Target: a glycoside hydrolase from Bacteroidota, possibly a single domain of it.

Target sequence: MKQYLSFFVVLLLLTSCGSTKSTYKKPAANKTDRIVLQAQSFAGTPYKFGGITRKGMDCSGLVYIAFQREQIVLPRVSREMATKGKPLKRREVKKGDLVFFRTNKNSRRINHVGLVTKVKANEIFFIHASTSKGVITSSLTEKYWKDAFVQARRMI

Starting minibinder: MALNDLFQELLKQIERVAPDDDELYNIFDRAFALQSKIIQSGNASPEEIEELRRLIRQVIEKIIEAQ

Predicted complex (target, then binder):
């Protein structure tokens, strides 16, 4: 009766000690860090309208799946995402916040979203699925993104 | 035409003929969200399928009317 418990404990300790970590990463301290790391793991994924997988993602699909992995269900569409959470002034933006854009000159509507990965010297970096380059990190200091920027929001 | 291709084309048409029609975008967004839910779950009730068809029909009709 106790014999299998003894083997089980020893086996668990051996697997913990002897486990090979081909891609070990420090455990993320909080939910925000885990969400950002999840989004970054999709870097290089090609753009695909309606996509949420490594075969292709759209802008809101990337954000949607990253938050869903932490049991936070966001709206699927960037326009609806932009109505949720706490609106932020630009100076309040930090890692894990969402940044929303209007990239279509024929419309005043939000049509693009990114997830803030880092703020350094007041420069905001965000990961997003771009139509031309797939999942990449960009900066709000880039003229295109600065001019397209509409608002920022905190979801957690 | 795959369903995602249909939605991408519908969005292109909305942006071309009715870029400021809030109601049309809301109907489109509901249809797209429902389709995304169905694909992700791998399951659709008869009610969900009928609702999706109804919403897509409404989007198409409003696009045609706006042309």
């Amino acid at each position: 009766m106790k014999q299998y418990l003894s083997f089980f404990v020893v086996l668990l300790l051996l697997t913990s000690c002897g486990s090979t970590k081909s891609t070990y990463k420090k455990p993320a301290a909080n939910k925000t860090d885990r969400i950002v790391l999840q989004a970054q793991s999709f870097a290089g994924t090609p753009y695909k309208f309606g996509g949420i997988t490594r075969k292709g993602m759209d802008c809101s699909g990337l954000v949607y799946i990253a938050f869903q992995r932490e049991q936070i269900v966001l709206p699927r569409v960037s326009r609806e995402m932009a109505t949720k959470g706490k609106p932020l002034k630009r100076r309040e933006v930090k890692k894990g916040d969402l940044v929303f854009f209007r990239t279509n000159k024929n419309s005043r509507r939000i049509n693009h979203v990114g997830l803030v990965t880092k703020v350094k010297a007041n420069e905001i970096f965000f990961i997003h699925a771009s139509t031309s380059k797939g999942v990449i990190t960009s900066s709000l200091t880039e003229k295109y993104w600065k001019d397209a920027f509409v608002q920022a929001r905190r979801m957690i | 035409m795959a369903l995602n291709d249909l939605f991408q084309e519908l969005l292109k048409q909305i942006e071309r003929v009715a870029p400021d029609d809030d109601e049309l975008y809301n109907i489109f967004d509901r249809a797209f969200a429902l389709q995304s839910k169905i694909i992700q779950s791998g399951n659709a009730s008869p009610e969900e399928i009928e609702e999706l068809r109804r919403l897509i029909r409404q989007v198409i009709e409003k696009i045609i009317e706006a042309q």

All structures and binding outcomes here are computer predictions, not measurements.

## Mutant 1

The mutation is L11→Y, in the binder's first helix, where leucine rests against target F49. The model predicts parity in affinity with the starting design, which remains the baseline. Tyrosine also lies against F49, the pose shifts, and binder E15 gains a hydrogen bond to target N104. Either side chain seems able to cover this aromatic ring.

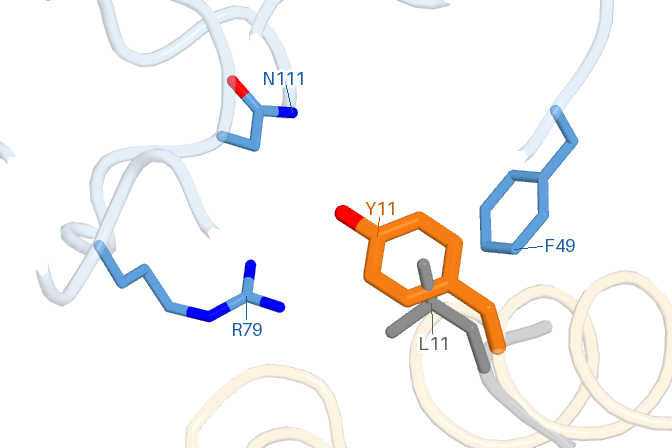
Binder L11→Y with target F49, R79 and N111, showing the old side chain in gray, the new one in orange and target residues in blue. Here and below, any dashes link polar atoms that lie close in one sampled model; the text goes by what most predictions agree on, which may be fewer bonds.

## Mutant 2

Q40→R replaces a second-helix glutamine that contacts target I52 and hydrogen-bonds to target Y64 and Q68. This is a large predicted setback for binding. The model finds no reliable placement for the mutant. A longer, positive side chain may be unwelcome so near target R76.

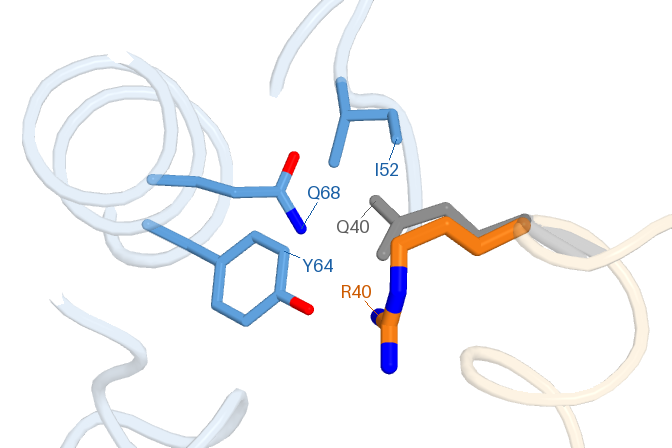
Q40→R overlaid on the baseline pose, with target I52, Y64 and Q68.

## Mutant 3

N4→M changes a first-helix asparagine that only grazes target F49 and G50. With methionine, the modelled association is favored over the baseline, and the mutation is kept. M4 settles against both residues, while binder P19 and D20 gain packing against target S107 and R108, respectively. A flexible, nonpolar chain probably covers the ring and neighboring glycine better than a short amide does.

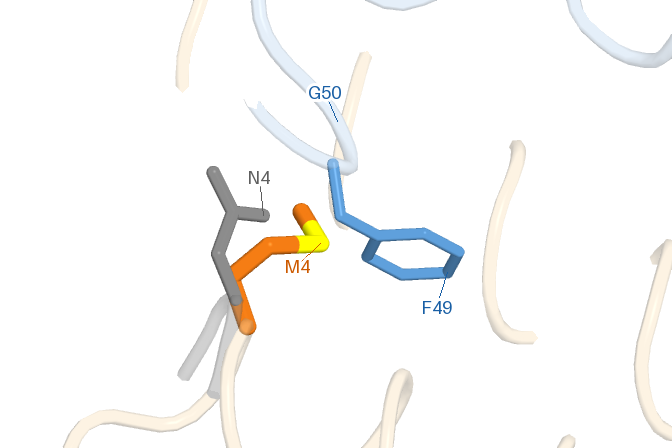
N4→M with target F49 and G50.

## Mutant 4

D20→E lengthens an acid in the binder's loop that lies against target R108, forming a salt bridge and a hydrogen bond to its backbone. Binding drops, per the model, so D20 stays. Glutamate merely brushes target R109, and binder P19 loses its hold on target S107. Since the charge is unchanged, the shorter reach of aspartate is probably what fits this loop.

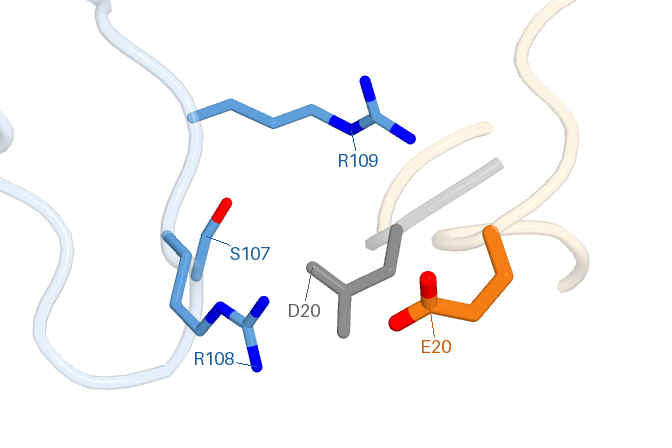
D20→E with target S107, R108 and R109.

## Mutant 5

Y25→H alters a second-helix tyrosine that rests against target R79 and R109. The mutation hurts predicted binding and is dropped. Histidine touches and hydrogen-bonds to R109 but no longer packs against R79. Binder D20 gains a hydrogen bond to target S107 and loses its packing with target R108. The larger ring may be needed to span both arginines.

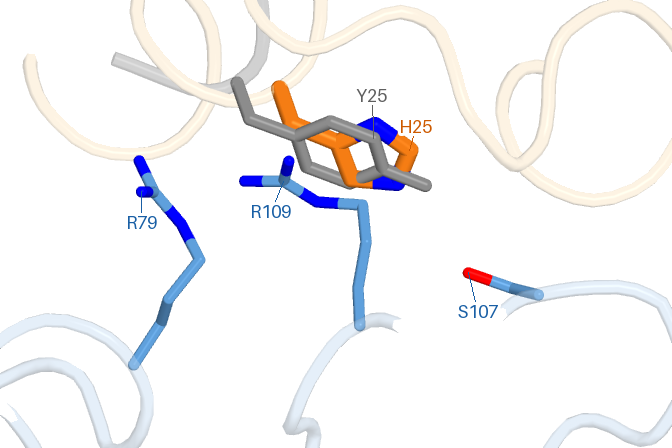
Y25→H with target R79, S107 and R109.

## Mutant 6

S36→N replaces a second-helix serine in contact with target R76. The binder is expected to lose affinity relative to the baseline, so serine remains. Asparagine keeps the contact and adds a hydrogen bond to R76, leaving the loss unexplained. An extra hydrogen bond does not guarantee a better prediction.

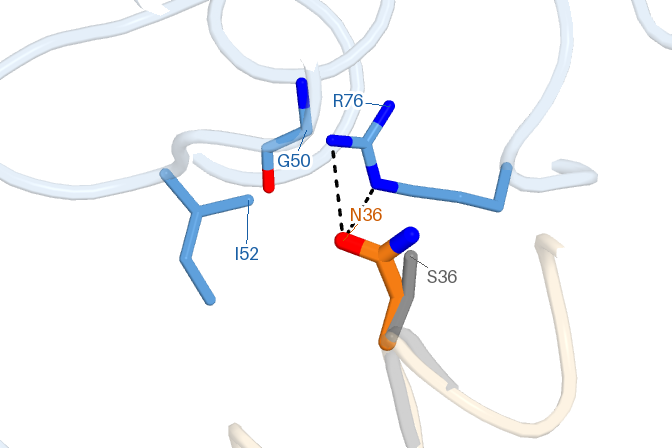
S36→N with target G50, I52 and R76, the earlier binder overlaid on the new pose.

## Mutant 7

This mutant combines Q8→L, L11→K and P19→E. Binder Q8 and L11 lie against target F49, while P19 contacts target S107 and makes a backbone hydrogen bond to it. Together they are a predicted setback for binding, and none is kept.

L8 and K11 still meet F49, but the E19 backbone bonds to target N104. Binder D20, D22 and N26 gain hydrogen bonds to target N104, S107 and R79, respectively, while the salt bridges from D20 to target R108 and D22 to target R109 disappear. That exchange may be costly, though no single mutation can be blamed.

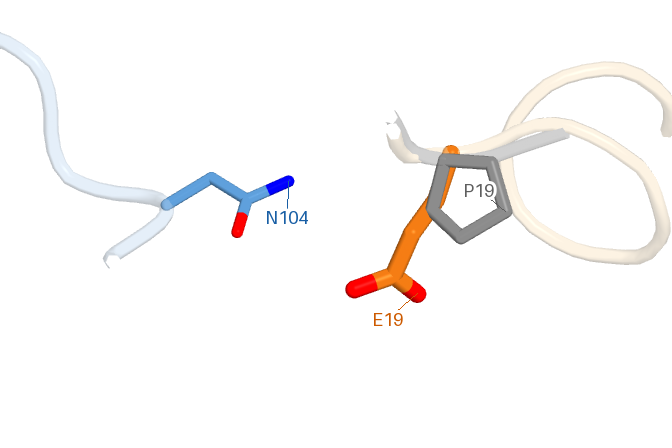
P19→E with target N104, the earlier binder overlaid on the new pose.

## Mutant 8

F7→L shrinks a first-helix residue that leans on target F49. The computed association is favored over the baseline, and L7 joins M4 in the design. Leucine hardly reaches F49, so the contacts do not explain the gain. It may relieve crowding around the ring.

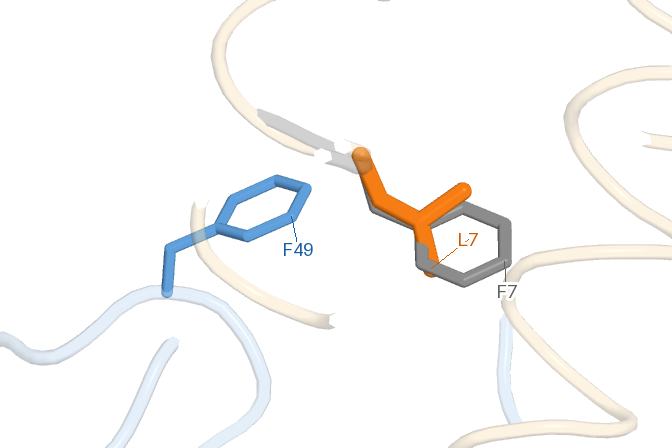
F7→L with target F49.

## Mutant 9

P19→H, D29→M and A33→Q come together. Binder P19 sits against target N106 and S107, with a backbone hydrogen bond to the latter. Binder D29 contacts target V77 and forms a salt bridge with target R79, while A33 has no consistent partner. Binding drops sharply, per the model, and the set is discarded. No dependable complex emerges. Losing the salt bridge or the proline's stiffness could each contribute.

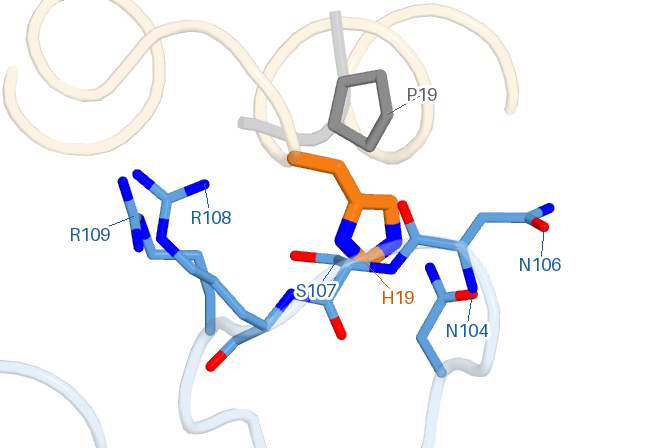
P19→H overlaid on the baseline pose, with target N104, N106, S107, R108 and R109.

## Mutant 10

F28→Y adds a hydroxyl to a second-helix ring that just reaches target F49 and R79. It badly hurts predicted binding and is dropped. The model cannot place the binder with confidence. The slight original contacts explain little, but the ring may occupy a tight, nonpolar space with no room for a hydroxyl.

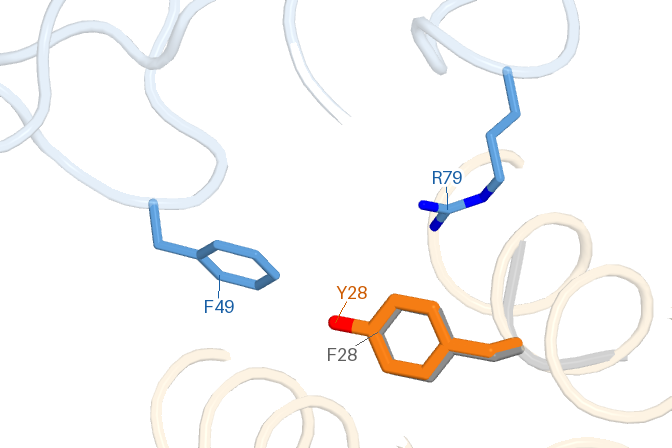
F28→Y overlaid on the baseline pose, with target F49 and R79.

## Mutant 11

The mutations are M4→L, E15→Q and F28→L. Binder M4 covers target F49 and G50, E15 grazes target N104 and N106, and F28 grazes target F49 and R79. The prediction is a large loss in affinity relative to the baseline, which stands. No reliable pose remains, and this mutant alone cannot separate the altered packing from the lost charge.

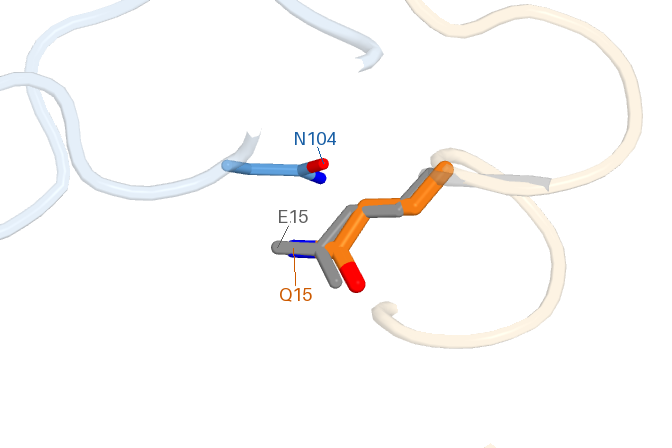
E15→Q within the combined mutant, overlaid on the baseline pose with target N104.

## Mutant 12

E15→Q is now made alone, neutralizing the first-helix glutamate at the edge of target N104 and N106. It is a severe predicted setback for binding and is not kept. Again the binder has no trustworthy placement, so this mutation could account for the previous result. Glutamine is about the same size, which suggests that the negative charge matters, perhaps by attracting this arginine-rich face of the target.

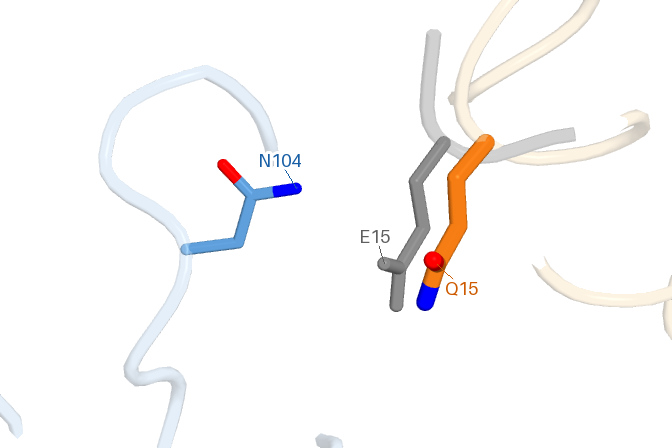
E15→Q with target N104.

## Mutant 13

This mutant carries E15→T, Y25→T and F32→Q. Binder E15 skims target N104 and N106, Y25 spans target R79 and R109, and F32, in the second helix, nestles among target F49, G50, R76 and V77. The modelled association is strongly disfavored relative to the baseline, which is retained. No convincing complex forms. The acid and both aromatic rings go at once, so the share of F32 is unknown.

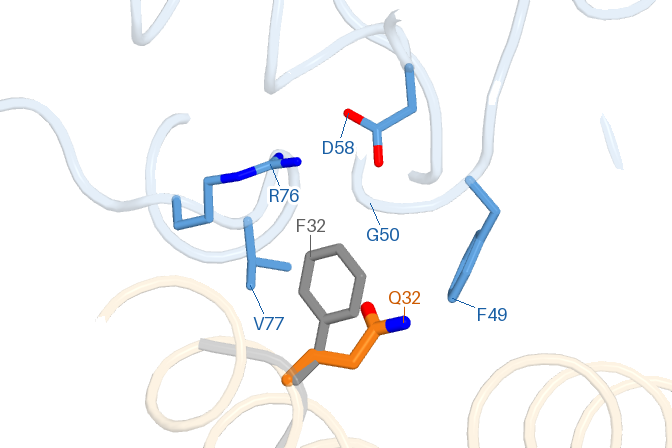
F32→Q overlaid on the baseline pose, with target F49, G50, D58, R76 and V77.

## Mutant 14

Q8→E, N26→D and S36→F are made together. Binder Q8 rests on target F49, N26 in the second helix has no regular partner, and S36 touches target R76. Binding rises, per the model, and all three enter the baseline.

E8 still meets F49, D26 brushes target R109, and F36 reaches across target I52, Y64 and R76. Binder Q40 gives up its contact with I52 and its hydrogen bonds to target Y64 and Q68, so these appear dispensable here. The ring may fill a partly nonpolar patch while the added acids complement the target's positive charge, but their contributions are not separated.

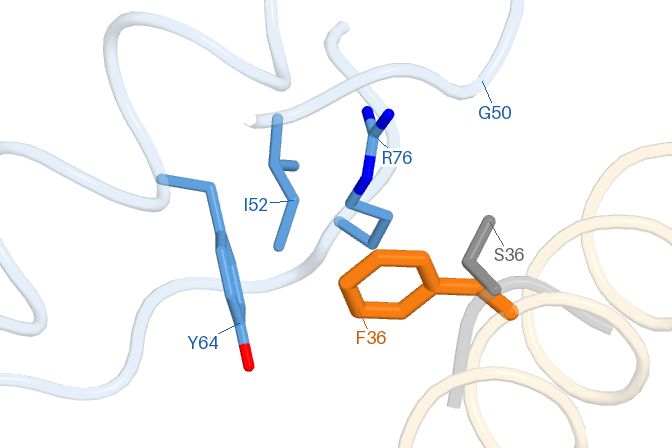
S36→F with target G50, I52, Y64 and R76.

## Mutant 15

The mutations are D20→M, D22→N and F36→Y. Binder D20 hydrogen-bonds to the backbone of target R108, D22 in the second helix forms a salt bridge with target R109, and F36 covers target I52, Y64 and R76. The combination greatly hurts predicted binding and is set aside.

M20 lies against target S107 and R108, N22 has no lasting contact, and Y36 keeps the same neighbors. Binder D26 and D29 gain salt bridges to target R79 and R109, respectively, and binder F28 packs against target F49, but Y25 slips off R79. Removing the acids is a plausible cause, though the new hydroxyl cannot be excluded.

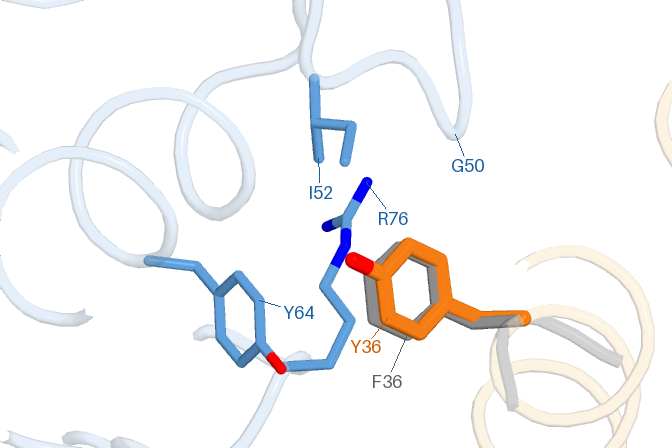
F36→Y with target G50, I52, Y64 and R76.

## Mutant 16

E15→P replaces the glutamate, which in this baseline lightly touches target N104 and N111. The binder is expected to show a large loss in affinity, so E15 stays. Proline still grazes N104, but binder P19 loses its contact with target N106 and its hydrogen bond to target S107, and binder D20 releases the backbone of target R108. Besides removing the charge, proline may distort the helix leading into this loop.

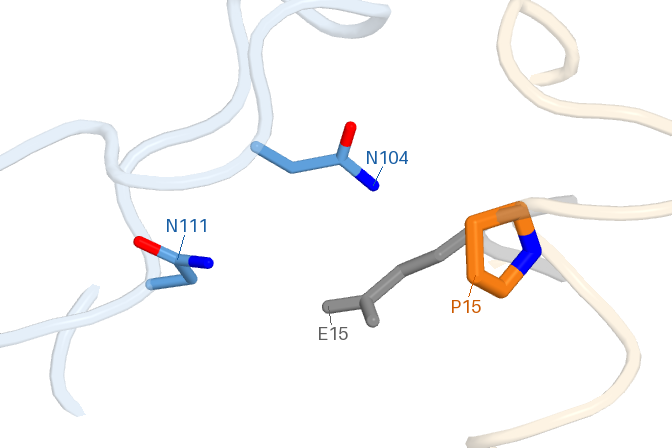
E15→P with target N104 and N111.

## Mutant 17

I64→E changes a residue in the binder's third helix with no persistent target contact. The change is predicted to be neutral for binding, and the baseline keeps isoleucine. Glutamate finds no partner either, suggesting that negative charge adds little away from the interface.

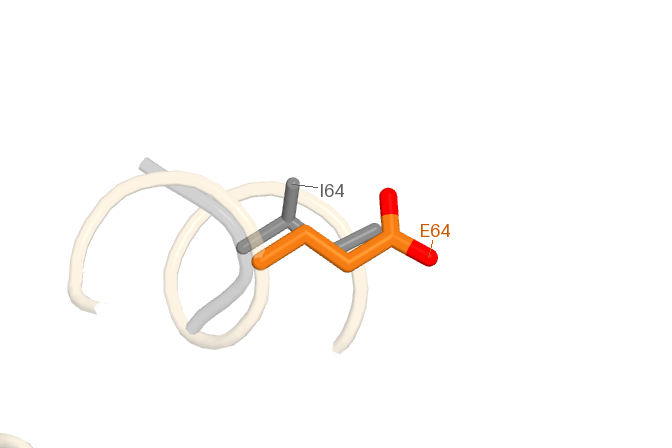
I64→E, with no target residue near enough to draw.

## Mutant 18

E15→R reverses the charge beside target N104 and N111, which the glutamate only skims. The computed association is heavily disfavored relative to the baseline, and the mutation is dropped. The model settles on no reliable pose. Glutamine, proline and arginine each fare far worse alone, consistent with a need for negative charge that the direct contacts do not reveal.

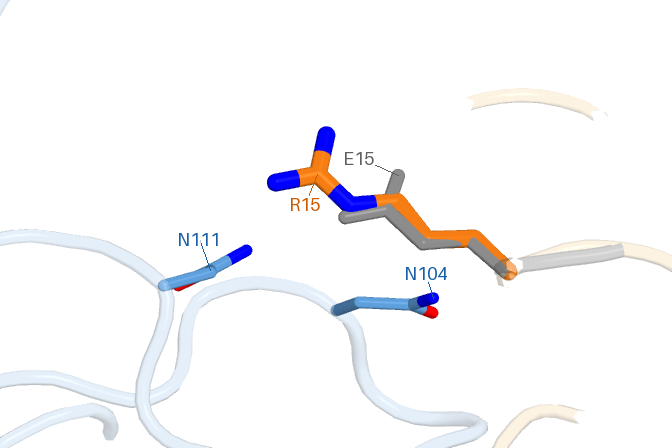
E15→R overlaid on the baseline pose, with target N104 and N111.

## Final design

The best design is mutant 14, carrying N4→M, F7→L, Q8→E, N26→D and S36→F. Its predicted binding is far better than that of the start, and its interface is modelled with confidence.

Final sequence: MALMDLLEELLKQIERVAPDDDELYDIFDRAFALQFKIIQSGNASPEEIEELRRLIRQVIEKIIEAQ

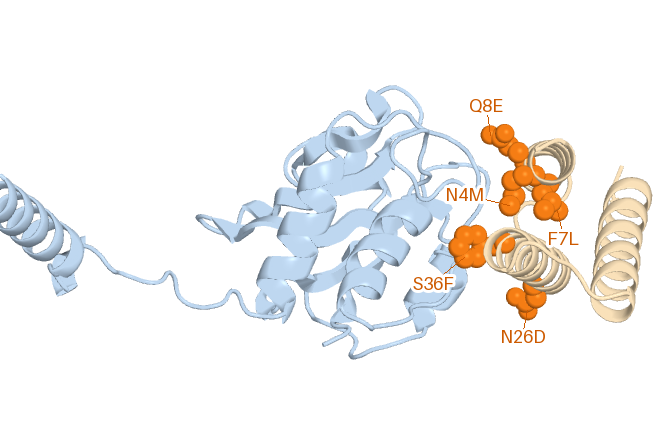
The final complex, with the target in pale blue, the binder in pale orange and side chains that differ from the start as orange spheres.

## What the predictions favor

The predictions favor largely nonpolar cover around target F49 and G50, supplied by binder M4, L11, F32 and the side chain of E8. Position 11 also accepts tyrosine, and position 7 prefers leucine to phenylalanine. Aromatic rings carry much of the second helix's contact: Y25 against target R79 and R109, F32 against target R76 and V77, and F36 against target I52, Y64 and R76, although F36 is only tested alongside other mutations.

Toward the target's arginines, the favored design presents short acids, with binder D20 at the backbone of R108, D22 at R109 and D29 at R79. Binder P19 lies along target N106 and S107. Binder E15 and F28 are worth keeping despite their faint contacts.

The predictions argue against removing or reversing the charge at binder position 15, lengthening D20, or introducing histidine at 25, tyrosine at 28, asparagine at 36 or arginine at 40. New hydrogen bonds appear in several mutants that fare worse, so they seem a poor trade for established packing and salt bridges.